# Shaping a minibinder against a CinA C-terminal domain

A tryptophan ends the chain of the target, a CinA C-terminal domain-containing protein from Porphyromonas. It lay at the rim of the site examined here, where an exposed strand runs beside a helix.

Target sequence: MNTLKQVQEIAQLLLKHGYTLRVAESCTGGNISHHLTETDGSSLWFGGGMVTYTPETKREWLLSEWREEWHSDLVREDVAVAMALSLWKKGSSSPSLITLSTTGVAGDSPYCGHQPGEMWVAAVVCGEIHTLKVTLPPQESRQERIQALTEAALSFLLSLLRKLW

Starting minibinder, 72 residues: MKIISQELTPLGRNKSGALISAFIRQDQEDPDLYSGLVLVTSEEGTEEFKARGSREEVLEALEEYIEEQLKK

Here is the predicted structure of the unmutated complex.
Amino acid sequence: MNTLKQVQEIAQLLLKHGYTLRVAESCTGGNISHHLTETDGSSLWFGGGMVTYTPETKREWLLSEWREEWHSDLVREDVAVAMALSLWKKGSSSPSLITLSTTGVAGDSPYCGHQPGEMWVAAVVCGEIHTLKVTLPPQESRQERIQALTEAALSFLLSLLRKLW
Amino acid sequence: MKIISQELTPLGRNKSGALISAFIRQDQEDPDLYSGLVLVTSEEGTEEFKARGSREEVLEALEEYIEEQLKK
Repeated sequence: MNTLKQVQEIAQLLLKHGYTLRVAESCTGGNISHHLTETDGSSLWFGGGMVTYTPETKREWLLSEWREEWHSDLVREDVAVAMALSLWKKGSSSPSLITLSTTGVAGDSPYCGHQPGEMWVAAVVCGEIHTLKVTLPPQESRQERIQALTEAALSFLLSLLRKLW
Repeated sequence: MKIISQELTPLGRNKSGALISAFIRQDQEDPDLYSGLVLVTSEEGTEEFKARGSREEVLEALEEYIEEQLKK
């Protein structure tokens, strides 16, 4: 799987720079965290993940400053940013901490006008906030969509880490 | 701090199974200038291709590179 190679390269870059990674997942359902932990030694660079899958758990666990528009639509750039920033602050806002968040549509049905395969990703890297809008081509199954969303998020993170070179 | 936004154009695989990911972003200082990036991840590692120019020039360069990679 290409995800194993993506993770190996991400880990090498994190270790080289003394960075650690934490993730806050929604639509990816924990699949990013799963792939990140598939190799020995991941605890040296992976600090953990949260799966804030529903609006309730996002609000209760991660997003204390809730906005009114988030009652109806959580597939938004500002939600992804808030998720990644909140996780970064929980980690003492360290410049060596990288956080990554995902919120989007993994299911087969549209959600609030968003199509299956739409996702926002946010990352805090070296004190900068980066966002990505993902729009996947049609996938054959929910399982394949989640995997493609995971690969997109990992490709994004790798692209950010390589720019530090 | 400043939010640096990017877009993912199509995510796909070539015939040998390598993952192809493409990104485009607008320059932070010059709104007519764009940067593009393609990552190709195979069992051997990740190769990258970069382009810079107008949005149309970047998209054309990325599409050309992607088309060549899809043949592999």

All structures were computed, and every binding outcome was a prediction drawn from them, with nothing measured. Each step mutated the binder's working design, the best up to that point, and was judged against it.

In the starting model, the binder's first strand paired with target I129, T131 and K133, while its other strands covered the helix bearing target E151, S155 and R162.

## Step 1: E7D, F23L, S42V and E44K

With these mutations, predicted affinity fell sharply. Binder F23, in the second strand, had rested on target L132, S155 and F156, whereas the other positions only grazed the target. The variant could not be placed reliably, so the cause remained open.

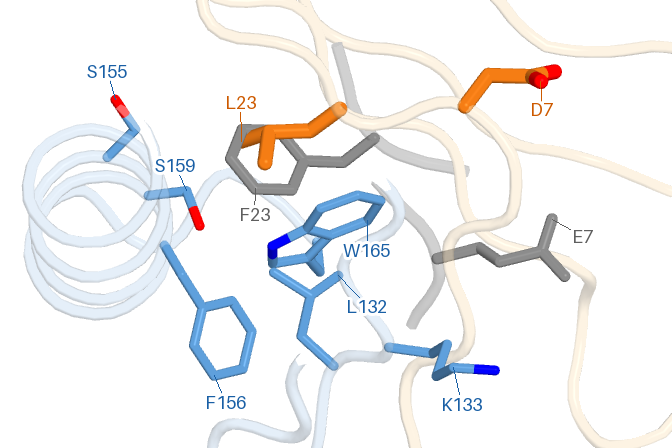
F23L and E7D near target L132, K133, S155 and F156, with old side chains gray, new ones orange and target residues blue. Here and below, any dashes link polar atoms that lie close in one sampled model; the text counts only contacts that most of the models share.

## Step 2: M1R, L11F, S21E and F23Q

Taken together, these mutations appeared to disfavor predicted binding strongly. They altered binder L11, which lay against target A148, and the serine that hydrogen-bonded to target S155, and made positions 1 and 23 polar. No dependable model of the complex emerged to separate their effects.

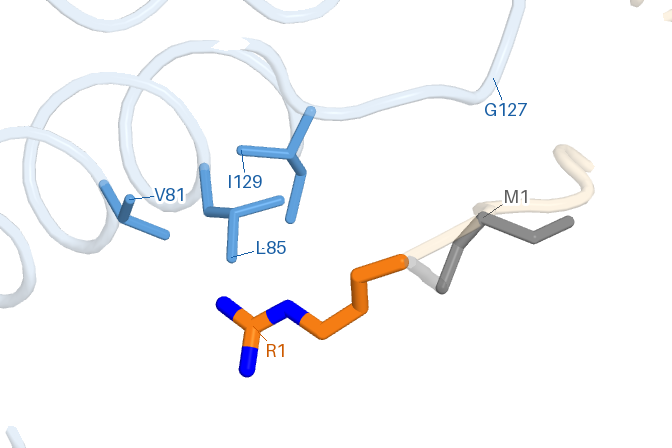
M1R near target V81, L85, G127 and I129.

## Step 3: K2I, I3L, R13N and S42L

This variant behaved as a severely compromised binder in the prediction, and its placement was uncertain. Binder I3 had contacted target V81, I129 and T131, and binder R13 had formed a salt bridge with target E151. Uncharged asparagine cannot keep that bridge, one possible cause among several.

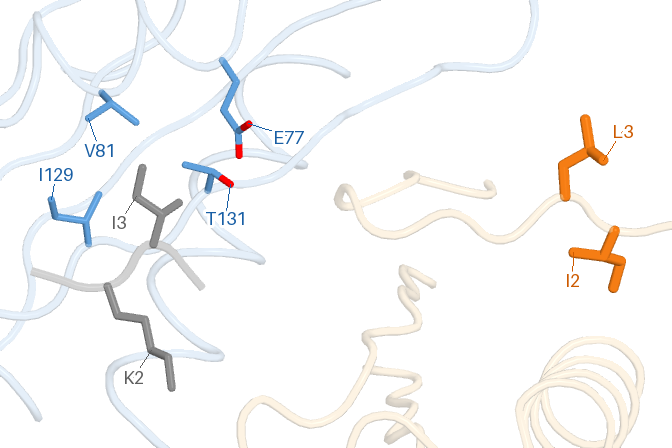
I3L and K2I, laid onto the earlier design's pose, near target V81, I129 and T131.

## Step 4: E7W

With E7W, predicted affinity dropped steeply. The glutamate, in the binder's first strand, had only brushed target L132 and K133. A bulky ring might disturb the strand pairing, but without a trustworthy model this was conjecture.

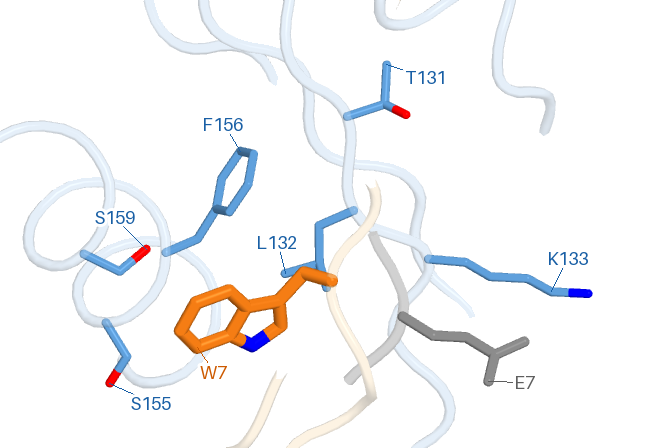
E7W near target T131, L132 and K133.

## Step 5: L11Q

Taken on its own, L11Q appeared to favor predicted binding, and it entered the working design. The first-strand leucine had simply leaned on target A148. Glutamine hydrogen-bonded to the backbone of target A148 and A152 and packed against A152. Alanine's small side chain leaves the helix backbone accessible, which probably suited an amide.

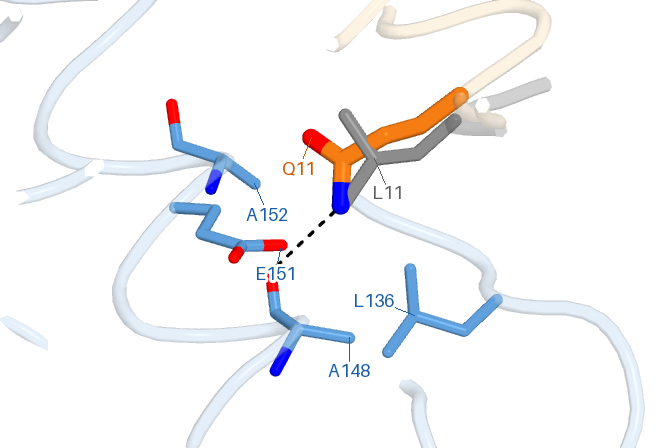
L11Q near target L136, A148, E151 and A152.

## Step 6: Q6N, Q11R, R13Q and E48N

The variant behaved as a much weaker predicted binder, with no reliable binding geometry. It shortened binder Q6, which touched target W165, and replaced the new glutamine. It also removed the charges that paired binder R13 with target E151 and binder E48 with target R162. Any of these could have mattered.

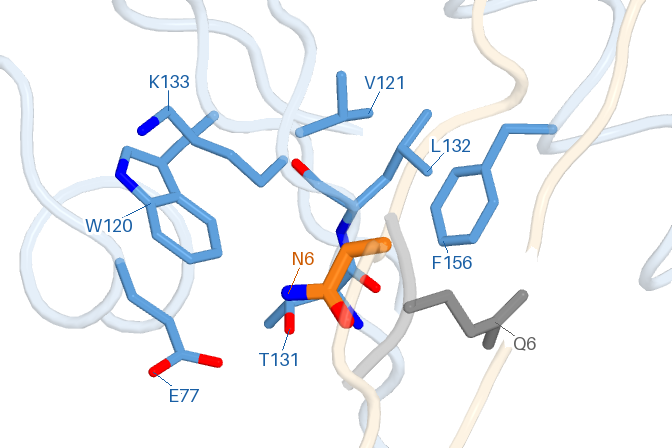
Q6N, laid onto the earlier design's pose, near target T131, L132, K133 and F156.

## Step 7: S42T

With S42T, predicted affinity fell. Either residue in this binder loop merely skimmed target N2 and K5. Elsewhere, binder Q11 lost its bond to target A152, but other contacts formed, leaving no clear explanation.

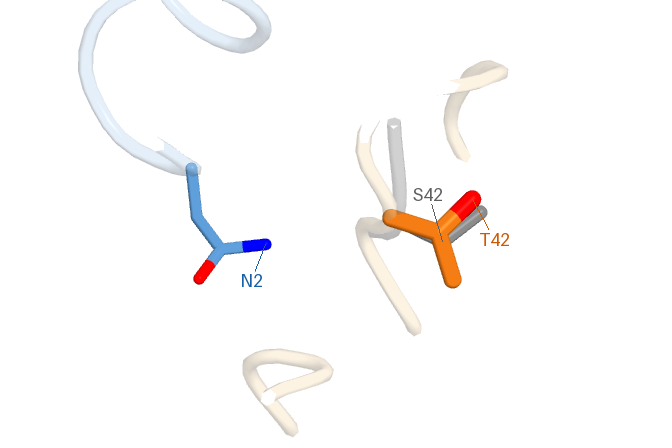
S42T near target N2.

## Step 8: L8I

On its own, L8I appeared to disfavor predicted binding. The leucine had packed against target L132 and V134 and paired through its backbone with target K133. Isoleucine held no lasting contact, and binder Q11 lost its hydrogen bonds. Branching next to the backbone may have fitted poorly here.

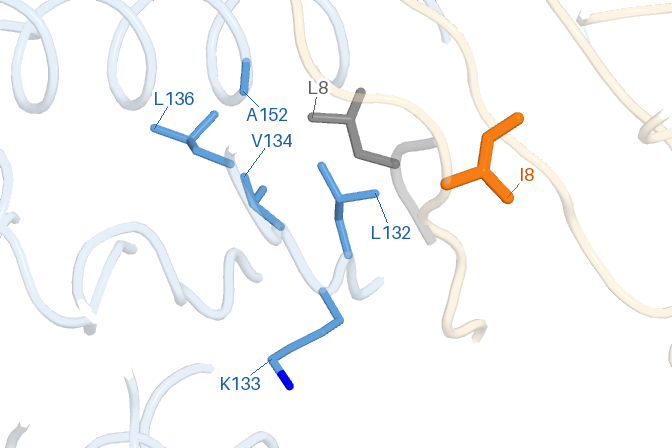
L8I near target L132, K133 and V134.

## Step 9: G45D

Variant G45D behaved much like the working design in predicted binding and was not retained. Glycine and aspartate alike stayed at the fringe of target K5 and E9, so the added loop charge found no firm partner.

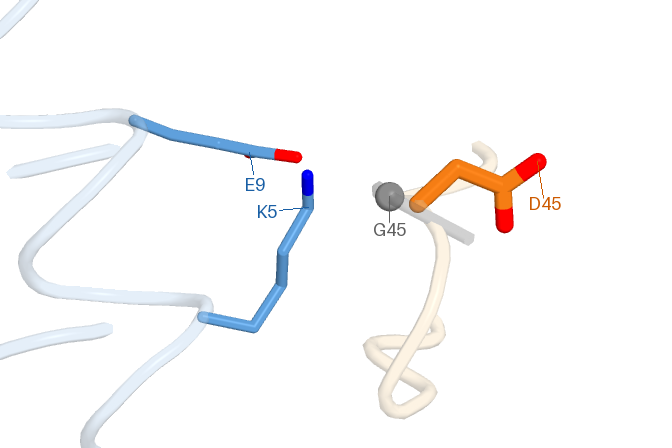
G45D near target K5 and E9.

## Step 10: L39A

With L39A, predicted affinity fell sharply. The leucine, in the binder's third strand, had covered target S159, while alanine made no steady contact. Binder Q11 also lost its hydrogen bonds, and binder T46 left target L158. The leucine's bulk probably helped seat the sheet on the helix.

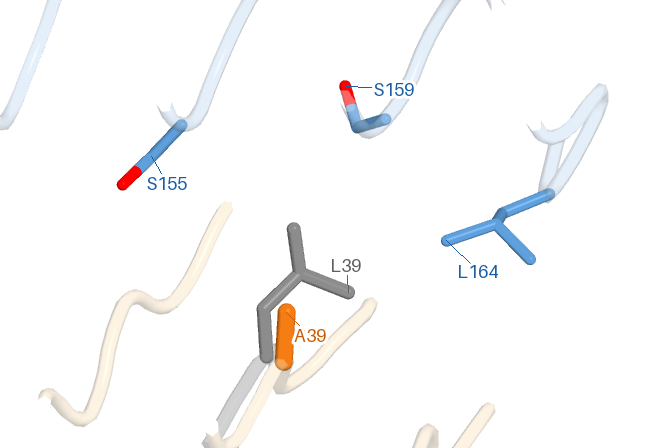
L39A near target S155, S159 and L164.

## Step 11: S5I

Taken alone, S5I appeared to weaken predicted binding. The first-strand serine had hydrogen-bonded to target E77 and T131, whereas isoleucine only pressed against E77. A hydrocarbon side chain beside a carboxylate was probably a poor exchange for a hydroxyl.

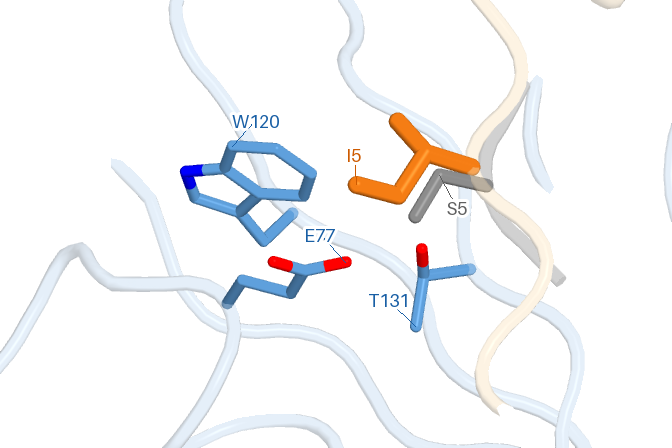
S5I near target E77, W120 and T131.

## Step 12: G36I

Variant G36I behaved as an equivalent binder in the prediction and was set aside. Neither residue at this third-strand position engaged the target. Binder L37 and L39 gained packing on target S159 and L158, respectively, without evident benefit.

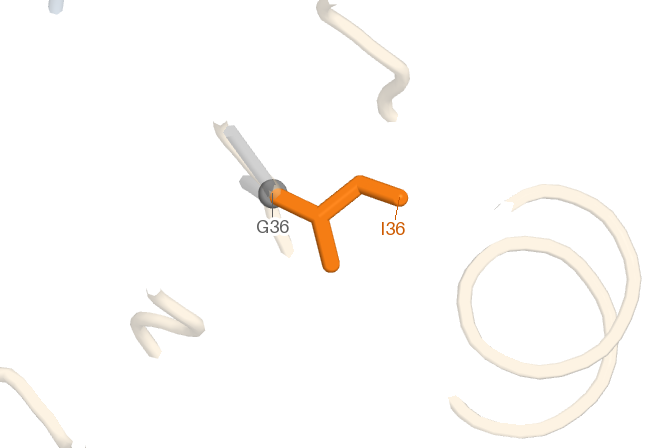
G36I, with no target residue close enough to be drawn.

## Step 13: K2Q, L8R, R25E and L37P

With this set, predicted affinity dropped greatly. Binder R8 kept target L132 but lost V134 and the pairing with K133. Binder P37 gave up the leucine's packing on target L164 and W165, and proline, lacking an amide hydrogen, may have distorted the third strand. Binder E25 traded target W165 for a salt bridge with K163, and binder Q2 paired with target I129. The individual effects could not be separated.

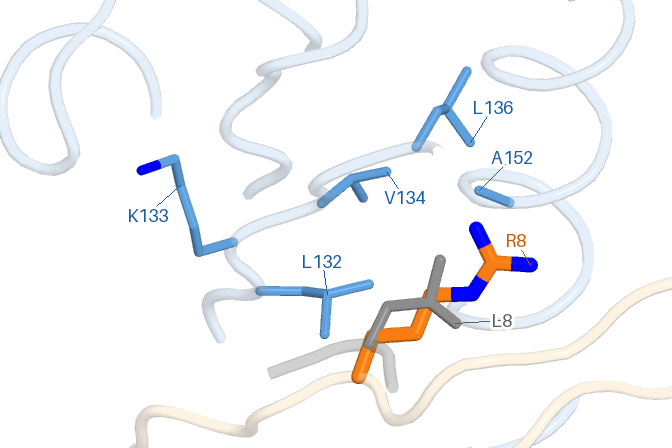
L8R near target L132, K133 and V134.

## Step 14: I3R, S5H, Q6H and S21V

Together, these mutations appeared to favor predicted binding, and all joined the working design. Binder H5 kept a hydrogen bond to target T131 and reached W120. Binder H6 preserved the strand pairing and the contact with target W165, adding H130, L132 and F156. Histidine offers both a flat ring and polar nitrogens, which plausibly suited this mixed surface.

Binder R3 retained the isoleucine's contacts, and binder V21 packed against target S155 where serine had hydrogen-bonded. No mutation could be credited alone.

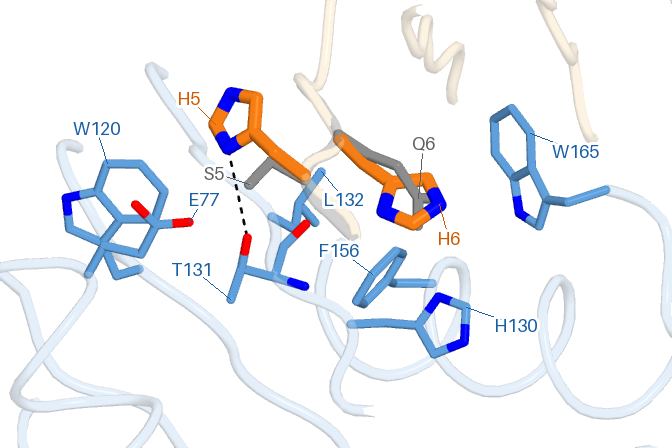
Q6H and S5H near target W120, H130, T131, F156 and W165.

## Step 15: P10F

Variant P10F behaved as an improved binder in the prediction and became the working design. Neither residue made lasting contact with the target, so direct interactions did not explain the gain. Removing proline may have relaxed the binder's first strand.

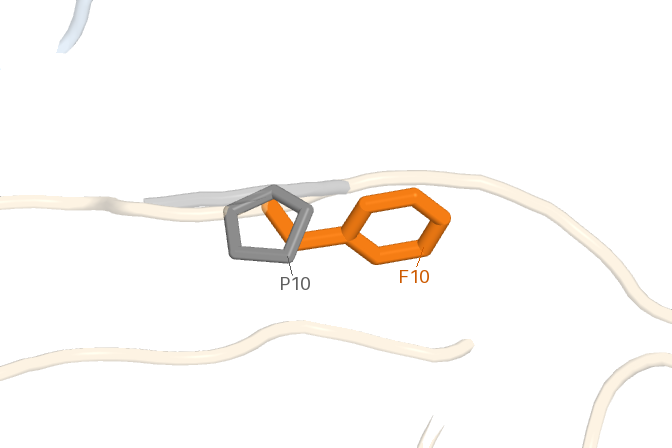
P10F, with no target residue close enough to be drawn.

## Step 16: I4V, G17V, F23M and S35L

With these mutations, predicted affinity stayed about where it was, and none was kept. Binder V4 and V17 preserved the backbone bonds of their predecessors, and binder L35 touched target W165 as serine had. Binder M23 lost target S155 but still covered L132, F156 and W165.

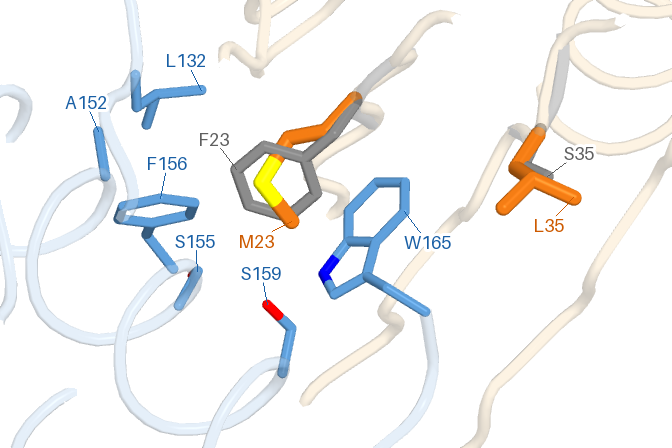
F23M and S35L near target L132, F156 and W165.

## Step 17: L8M

Taken on its own, L8M appeared neutral for predicted binding and was not adopted. Methionine kept the pairing with target K133 and the packing on V134, and also reached L136. Like leucine, it is nonpolar and unbranched next to the backbone, which may explain why it fitted where isoleucine had not.

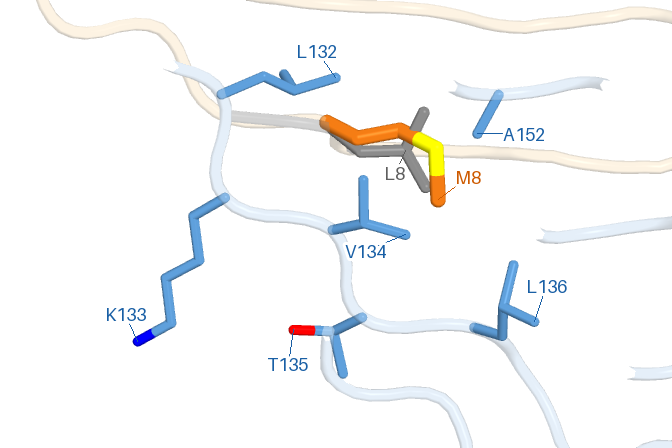
L8M near target K133, V134 and L136.

## Step 18: F23V

Variant F23V behaved as a roughly equal predicted binder, so phenylalanine stayed. Valine lost target S155 and F156 but held L132 and W165. This hydrophobic patch apparently did not require an aromatic partner.

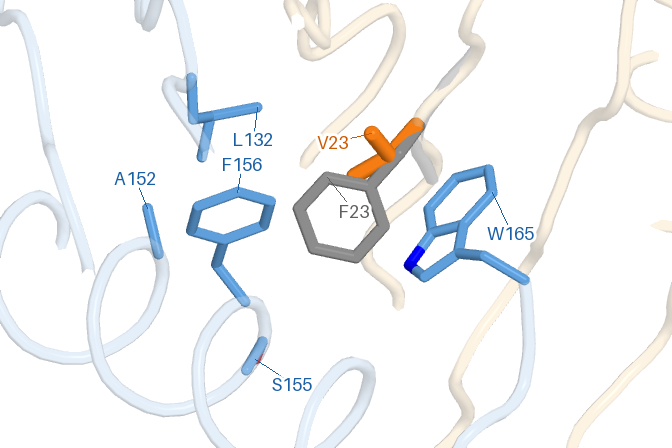
F23V near target L132, S155, F156 and W165.

## Step 19: L19F, F23Y, I24V and E48R

With these mutations, predicted affinity fell steeply. Binder F19 and V24 changed little in their contacts, while binder Y23 lost target S155 and gained a hydrogen bond to the backbone of F156. Binder R48 lost the salt bridge to target R162 and brought like charges together, a plausible cause that was not tested alone.

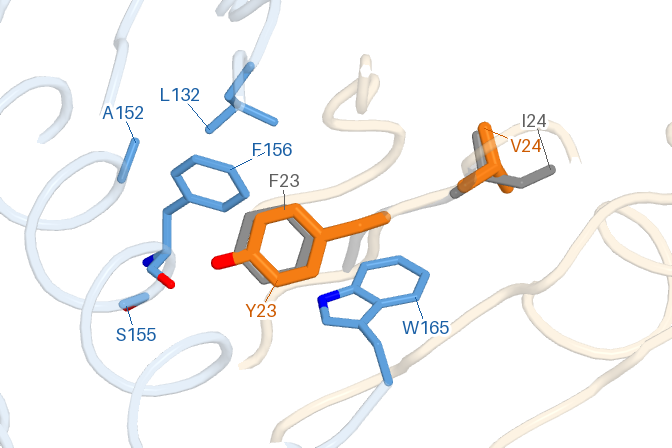
F23Y and I24V near target L132, S155, F156 and W165.

## The final design and what the target wants

The best design came from step 15 and carried I3R, S5H, Q6H, P10F, L11Q and S21V. Its predicted binding far exceeded that of the start, and its interface was modelled with confidence.

Final sequence: MKRIHHELTFQGRNKSGALIVAFIRQDQEDPDLYSGLVLVTSEEGTEEFKARGSREEVLEALEEYIEEQLKK

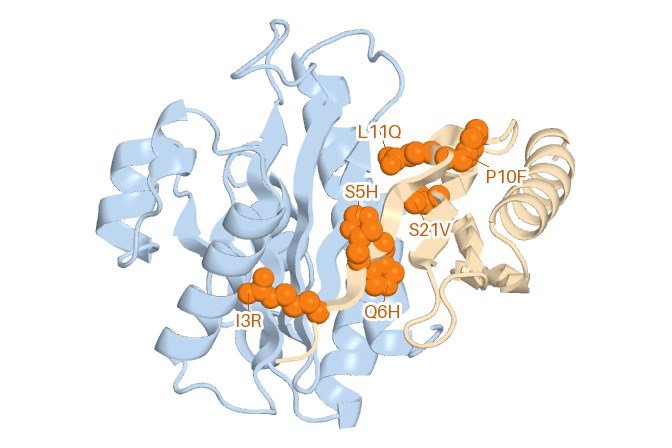
The final complex, with the target pale blue, the binder pale orange and side chains that differ from the start as orange spheres.

The predictions favored a first strand paired through binder positions 2, 4, 6 and 8 with target I129, T131 and K133. Along it, they favored a hydrogen-bonding side chain at 5 near target E77, leucine or methionine at 8 against target V134, and glutamine at 11 beside target A148. Histidines at 5 and 6 belonged to a favorable combination, and phenylalanine outperformed proline at 10.

Over the target helix, the models favored leucine's bulk at binder position 39 and accepted nonpolar residues of varied size at 23, facing target L132 and W165. Binder R13 and E48 complemented target E151 and R162, although they were only ever changed alongside other mutations.

The predictions argued against isoleucine at binder positions 5 and 8, tryptophan at 7, alanine at 39 and threonine at 42. Proline at 37 and arginine at 48 were suspect on less direct evidence.